# Editing a nanobody against a Bacteroidota luciferase domain-containing protein

Target sequence: MFLFIIKYFGFLKHVPGLPHVFDGLLRLYTLLFNFRLLEAIDEIEAELVTWENVTTSLHKYGGLQFNYNGKELGHIHSNGLLDMPLSRIVKQRLMLQDKRVKDHHSFVNSGWISVYMNSPKDSVLAITLFKTSYQQLRDRDLCLTQKETPC

Starting nanobody (VHH) sequence: QVQLVESGGGVVQPGRSLRLSCAASGSILLFDETGWYRQAPGKQRELVASIALMGVLINYADSVKGRFTISRDNSKNTMYLQMNSLKPEDTAVYYCYAKKESYSKEDPGKTYDYWGQGTQVTVSS

Predicted complex (target, then binder):
């Protein structure tokens, strides 16, 4: 359903408010048919908000977004789709390490990854991926503030 | 609660190979860094190889570069050290290790280190 809607109706994401309504419908669907996945998403949020410099926001195209010092760590749609921006090198290596890490459904030639969470057991992988994204952004900030070497 | 158990050590002739394994009792994905240290008789424990950032960052001691290869299998929660072209100076007790870092606002940067019991590698001439 999600991929079908993106494929044929993706232009509607630019209508203000519509992505949030769609994500609300995804949340209702998940509540009815896989509520343990919503519990897993809540668990991920509860963990990440304890992290230094991490905040949450509403993602532009629906779902829960996590930020490190104003920069996106990643976001989770209410159907359990995790999208995360990483460097291309990190993405390539992660995809070799774990089959659940996929190319992003729209931005295949980029550092973006997707993980299609289906159950609470996927929260361990999700949190670990958020740690990787966090470390990349933190290391980049340290490099920029110290100005000792090229980032 | 996390336990690390090494295996694969032994006595080998120079120029031969050994593969060390380290099994974790929990998910190795939860560690920020995992790797191998070694301690030769009368010397300080030294880093041999490490994996960080889910395998993105891999470091080797200069003395083992090109001869040793670190790897891991996340589905088996097992880490490996392939040791090729072994030399007598590689004789040591090899320790598996793992490190967690706290990202919590309350304890930023606090680390928790976990060590195996060690496995003896002897390279006899």
């Amino acid at each position: 359903m999600f991929l079908f809607i993106i494929k044929y109706f993706g232009f509607l994401k630019h209508v203000p408010g519509l992505p949030h309504v769609f994500d609300g419908l995804l949340r209702l669907y998940t509540l009815l048919f896989n509520f343990r996945l919503l519990e897993a998403i809540d668990e991920i949020e509860a963990e990440l908000v304890t992290w230094e410099n991490v905040t949450t926001s509403l993602h532009k195209y629906g779902g829960l977004q996590f930020n490190y010092n104003g920069k996106e760590l990643g976001h989770i749609h209410s159907n359990g789709l995790l999208d995360m921006p990483l460097s291309r090198i990190v993405k390539q290596r992660l995809m070799l390490q774990d089959k659940r890490v996929k190319d992003h459904h729209s931005f295949v030639n980029s550092g973006w990854i997707s993980v299609y969470m289906n159950s609470p057991k996927d929260s361990v992988l999700a949190i670990t991926l958020f740690k990787t994204s966090y470390q990349q952004l933190r290391d980049r900030d340290l490099c920029l503030t110290q100005k000792e070497t090229p980032c | 609660q996390v336990q690390l158990v090494e295996s694969g050590g032994g006595v080998v002739q120079p120029g031969r190979s050994l593969r060390l394994s380290c099994a974790a009792s929990g998910s190795i994905l939860l560690f920020d860094e995992t790797g191998w240290y070694r301690q030769a008789p009368g010397k300080q424990r030294e880093l041999v190889a490490s994996i960080a950032l889910m395998g993105v960052l891999i470091n080797y001691a200069d003395s083992v570069k090109g001869r040793f290869t670190i790897s891991r299998d996340n589905s088996k929660n097992t880490m490996y050290l392939q040791m090729n072209s072994l030399k007598p100076e590689d004789t040591a007790v090899y320790y598996c290790y793992a490190k967690k870092e706290s990202y919590s606002k309350e304890d930023p940067g606090k680390t928790y280190d976990y060590w195996g019991q060690g496995t003896q590698v002897t390279v006899s001439s």

The site considered on this luciferase domain-containing protein includes the target's V49–E52, residues between V90 and R100, and a helical stretch from V124 to R138. Numbering is sequential along each chain, rather than by an antibody scheme. All structures and binding outcomes here are computed, not measured. The starting nanobody has no reliably modelled pose.

## S27K/L53V/P108W

Problem: For predicted binding, is this variant an upgrade or a downgrade?

Solution: A downgrade. The edits add a positive charge to CDR1, shorten a CDR2 side chain and put a large ring in CDR3. Neither design docks convincingly, so contacts cannot explain the result. The start stays.

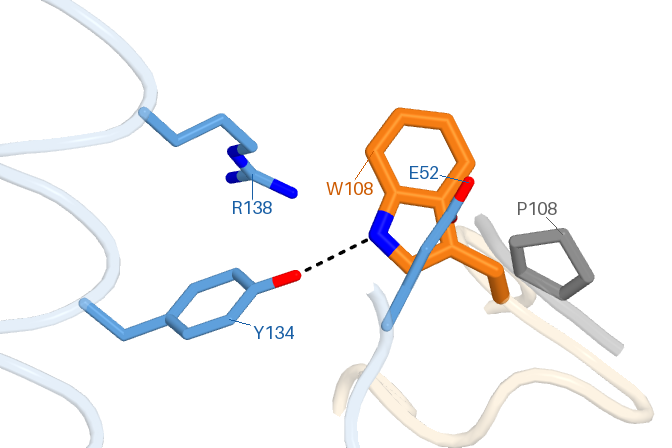
P108W beside target E52, Y134 and R138, with the old side chain gray, the new one orange and target residues blue. The close-ups each come from a single predicted structure, whose polar contacts are dashed; the text counts only contacts that most of the models share.

## Y103D

Problem: Where is Y103D predicted to land relative to the best design so far?

Solution: Below it. A CDR3 aromatic ring gives way to a small acid, but with the pose still uncertain, the cause is unknown. The edit is dropped.

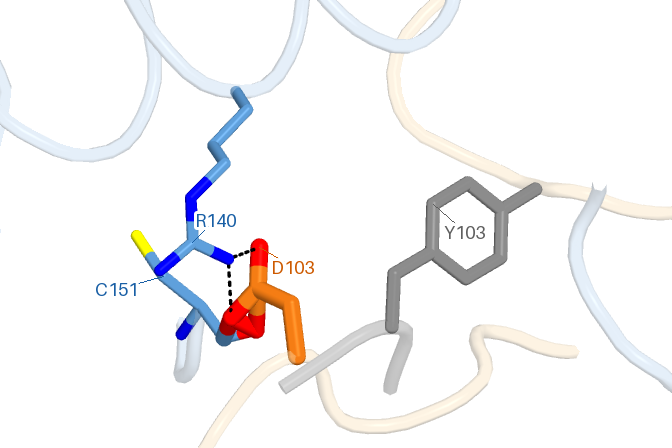
Y103D with target R140 and C151, the old binder laid onto the new pose.

## L29N/V56A/K105R

Problem: Is this variant a stronger, weaker or unchanged binder in the model?

Solution: About unchanged. CDR1 becomes more polar, CDR2 loses bulk and CDR3 keeps its charge. No dependable pose emerges, and the start remains.

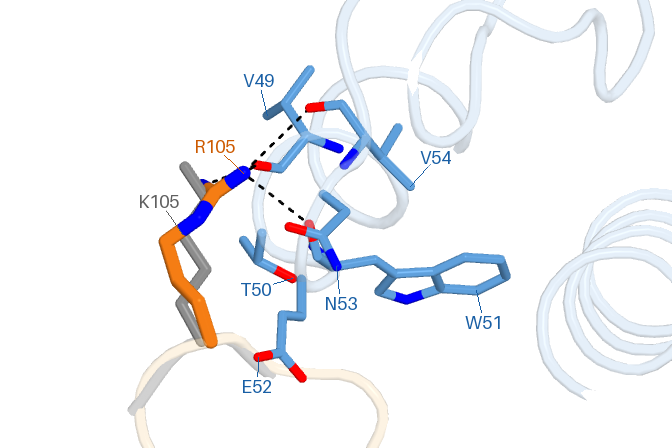
K105R beside target residues V49 through V54.

## P108F

Problem: What happens to predicted binding with P108F?

Solution: It likely goes up. The nanobody now takes a defined pose, with its CDR3 residue F108 against target E52, Y134 and R138. The ring plausibly anchors the loop on the tyrosine and the carbon stems of the charged residues. The earlier tryptophan came with other edits, so it is no clean comparison. P108F is carried forward.

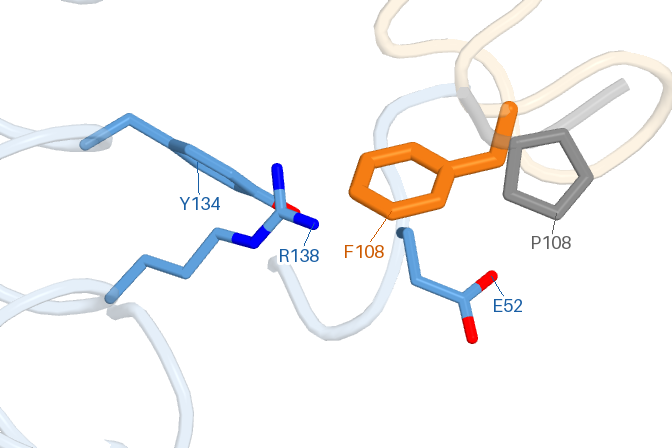
P108F beside target E52, Y134 and R138.

## L53I

Problem: Does L53I impair predicted binding?

Solution: Yes, it does. In CDR2, the binder's L53 grazes target Q135, and isoleucine grazes both T132 and Q135. Such light contacts do not explain the decline. Leucine stays.

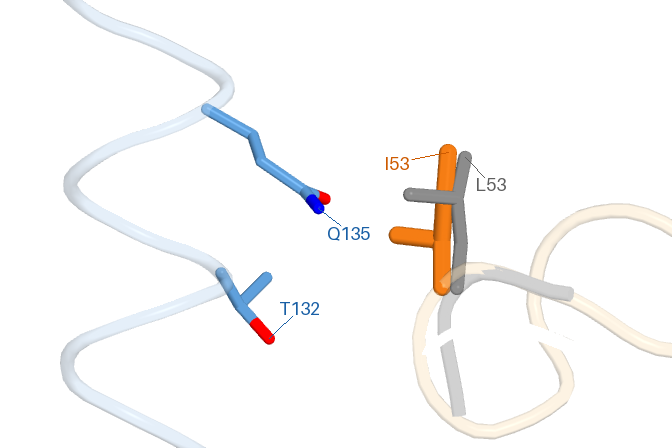
L53I beside target T132 and Q135.

## S27Y/L29Y/S104G

Problem: Is this variant a predicted upgrade or downgrade?

Solution: A large downgrade, with no reliable pose left. Beforehand, binder L29 rests on target V124 and L125 and hydrogen-bonds through its backbone to T128. Binder S27 only brushes target V124, and binder S104 skims target T50–E52. Two tyrosines may crowd CDR1, but no edit is isolated. All are dropped.

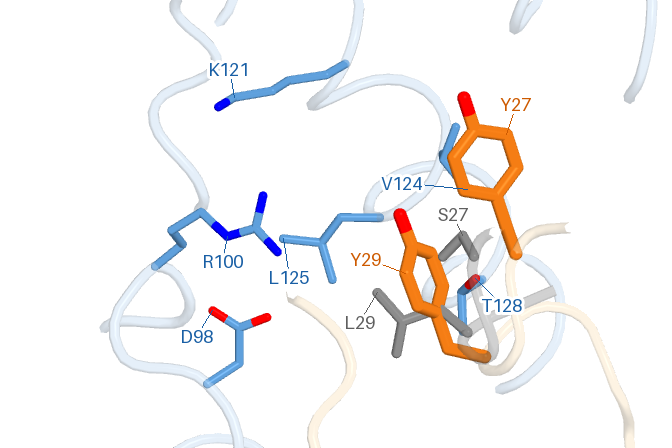
L29Y and S27Y with target D98, R100, K121, V124, L125 and T128.

## S104M/F108Y

Problem: How does the model place this variant against the best design so far?

Solution: Far below it. The pose becomes uncertain, and the contacts of binder F108 with target E52, Y134 and R138 can no longer be traced. Methionine may be too large beside target T50–E52, or the added hydroxyl may disturb the ring's fit. Neither edit is kept.

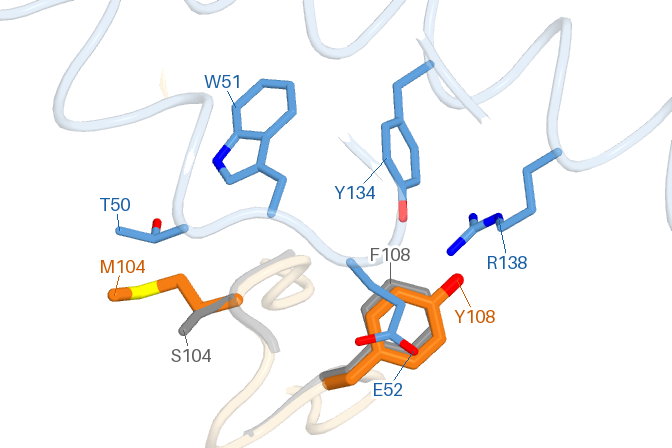
F108Y and S104M with target T50, W51, E52, Y134 and R138.

## S27F/K105H

Problem: Which bin fits this variant's predicted binding: stronger, weaker or no change?

Solution: Essentially no change. Binder F27 lies against target V124, which serine only brushed. Binder H105 keeps the backbone-to-backbone hydrogen bond with target T50 and adds another to that backbone, while trading lysine's packing on T50 and W51 for E52. The shared backbone bond may explain why this swap is tolerated. Neither edit is adopted.

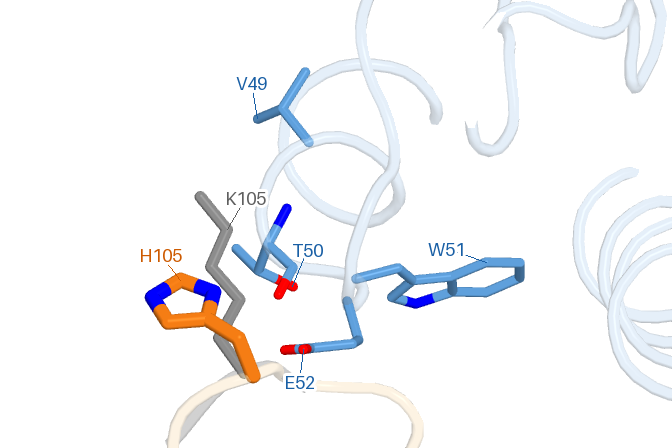
K105H beside target V49, T50, W51 and E52.

## S104A

Problem: What is binding expected to do with S104A?

Solution: It likely goes down. Removing the hydroxyl leaves the pose unresolved, although binder S104 only skims target T50–E52. Those contacts offer little explanation. Serine stays.

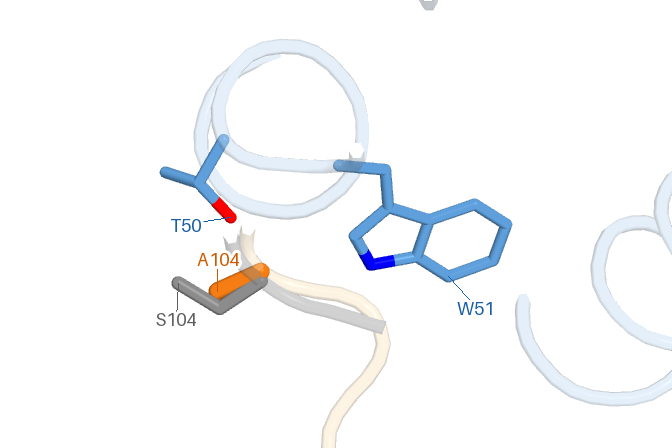
S104A beside target T50 and W51.

## Y103V/S104G

Problem: Does Y103V/S104G impair binding in the model?

Solution: No, predicted binding improves greatly. Like the tyrosine, binder V103 sits against target W51, K131 and Y134 and pairs backbones with E52, but it gives up packing and a hydrogen bond with Q135. Binder G104 touches the target as lightly as serine did.

Elsewhere, hydrogen bonds form from binder D32 to target Q135, and from the backbones of binder G55 and E101 to target Q97 and K131, respectively. Smaller side chains may let the loops settle closer, though neither edit is tested alone. Both are carried forward.

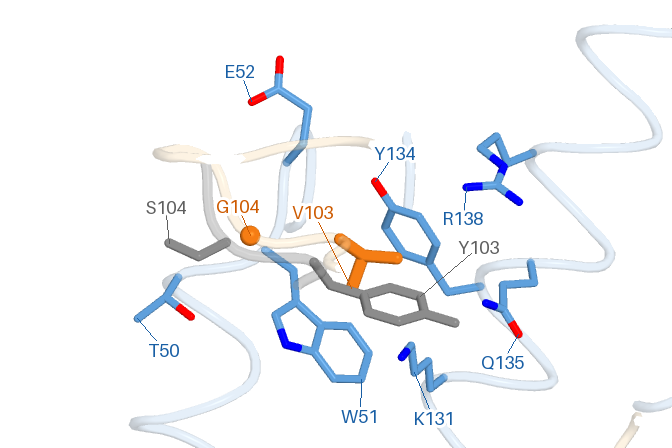
Y103V and S104G with target T50, W51, E52, K131, Y134, Q135 and R138.

## M54T

Problem: Does the model rate M54T an upgrade or a downgrade?

Solution: A large downgrade. In CDR2, binder M54 lies on target L94, T128 and L129, whereas threonine merely grazes V90, R93 and T132. It is probably too short and polar for that largely hydrophobic patch. New packing of binder L29 on target L125 does not compensate, and methionine stays.

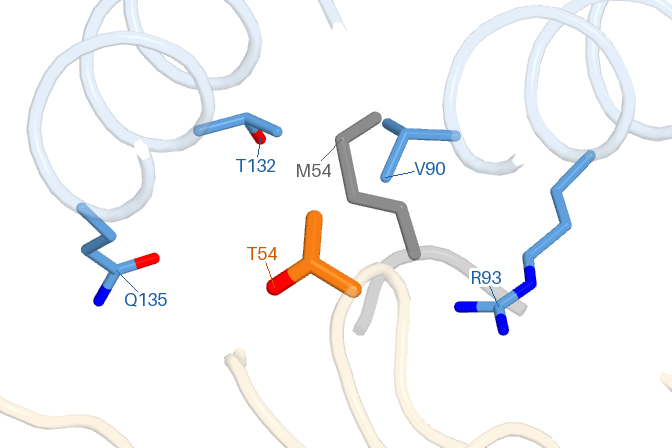
M54T with target V90, R93, T132 and Q135, the old binder laid onto the new pose.

## L30N/F108E

Problem: Where is this variant expected to land relative to the best design so far?

Solution: Far below it, in a different pose. Binder L30 packs against target V124, while N30 just reaches D139. Binder E108 makes no lasting contact, where phenylalanine met target E52, Y134 and R138. Losing two hydrophobic supports plausibly dislodges the nanobody, though their shares are unknown. Both edits are dropped.

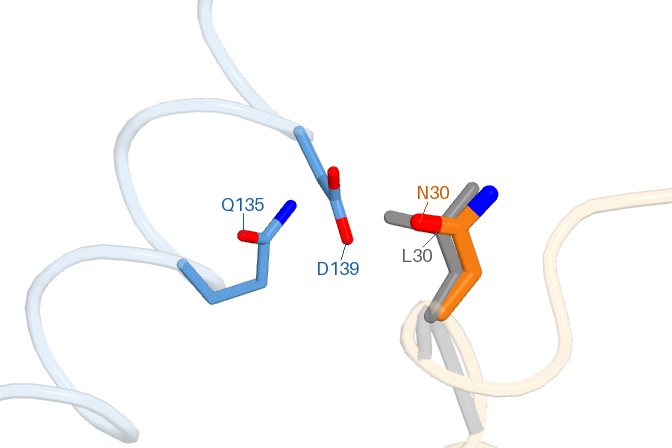
L30N with target Q135 and D139, the old binder laid onto the new pose.

## L29N/D32N/V56I

Problem: Is predicted binding stronger, weaker or unchanged for this variant?

Solution: Much weaker, and the pose is no longer trustworthy. Before the edits, binder L29 meets target V124 and T128, and binder V56 meets target V90 and R93. Binder D32 forms a salt bridge with target K131 and a hydrogen bond with Q135. Neutral asparagine cannot supply that bridge, but any of the edits could contribute. None is kept.

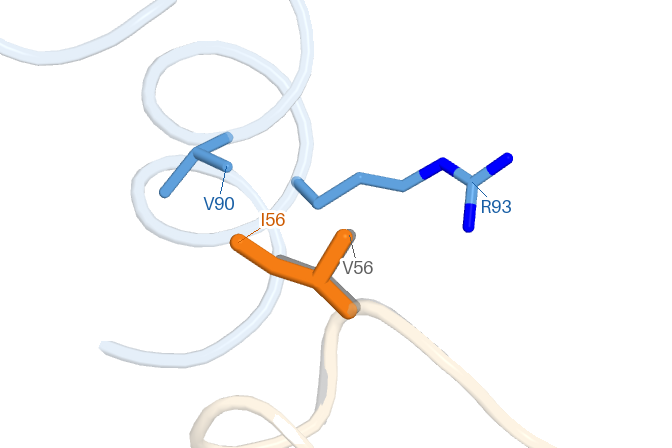
V56I with target V90 and R93, the variant laid onto the earlier design's pose.

## F31A

Problem: What happens to modelled binding with F31A?

Solution: It likely goes down. Neither side chain at this CDR1 position makes a lasting target contact, and binder L29 even gains packing on target L125 and T128. The contacts leave the loss unexplained, though the ring may support the loop's shape. Phenylalanine stays.

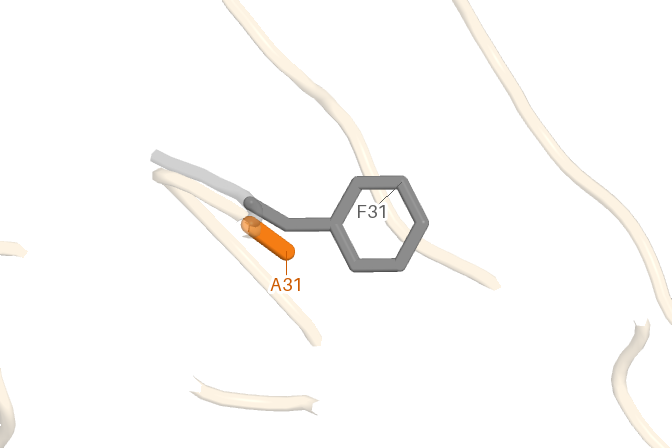
F31A, with no target residue close enough to be drawn.

## L53V/M54F/G104S

Problem: Is binding predicted to suffer in this variant?

Solution: No, it improves. Binder V53 packs against target T128, where leucine grazed V90 and T132. Binder F54 keeps methionine's contacts with target L94, T128 and L129 and adds L125, suggesting that a broad ring suits this patch. The restored binder S104 hydrogen-bonds to the backbone of target T50.

Binder L29 and K105 also gain packing on target L125 and E52, respectively, while binder G55 loses its bond to target Q97. The credit cannot be divided, and all three edits are kept.

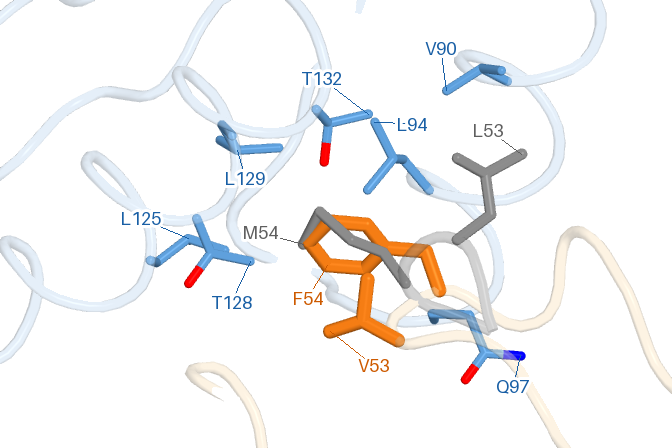
M54F and L53V with target V90, L94, Q97, L125, T128, L129 and T132.

## What this target wants from a binder

The best design overall carries L53V/M54F/Y103V/P108F. It has a confidently modelled interface and is predicted to bind far better than the start.

Final sequence: QVQLVESGGGVVQPGRSLRLSCAASGSILLFDETGWYRQAPGKQRELVASIAVFGVLINYADSVKGRFTISRDNSKNTMYLQMNSLKPEDTAVYYCYAKKESVSKEDFGKTYDYWGQGTQVTVSS

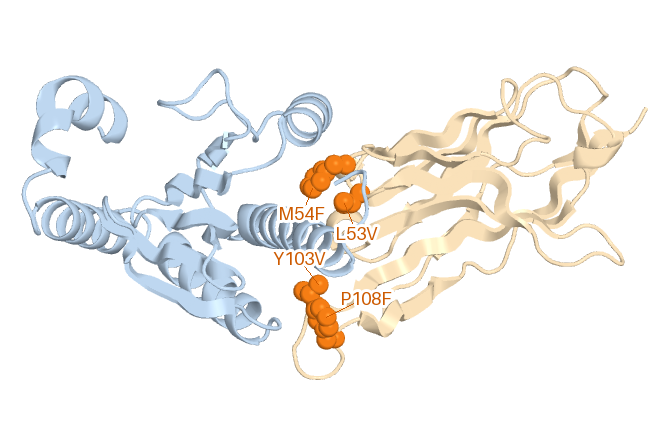
The final complex, with the target pale blue, the binder pale orange and side chains that differ from the start as orange spheres.

The predictions favor a large hydrophobic side chain at binder position 54, covering target L94, L125, T128 and L129, and phenylalanine at binder 108, against target E52 and Y134. Around them, binder L29 and L30 cover target V124, while binder V53 and V56 meet target T128 and V90/R93, respectively.

Binder acids complement the target's basic residues: D32 pairs with K131 and E101 with R138, and both hydrogen-bond to Q135. In CDR3, the modelled fit favors a compact V103 against target W51, K131 and Y134, serine or glycine at 104, and hydrogen bonds from binder residues 103–105 to the target's V49–E52 backbone.

As single edits, M54T, L53I, S104A, F31A and, in the starting design, Y103D all lower predicted binding. The predictions also discourage polar replacements at binder 29, 30 and 108 and neutralizing D32, although that evidence comes only from combined edits.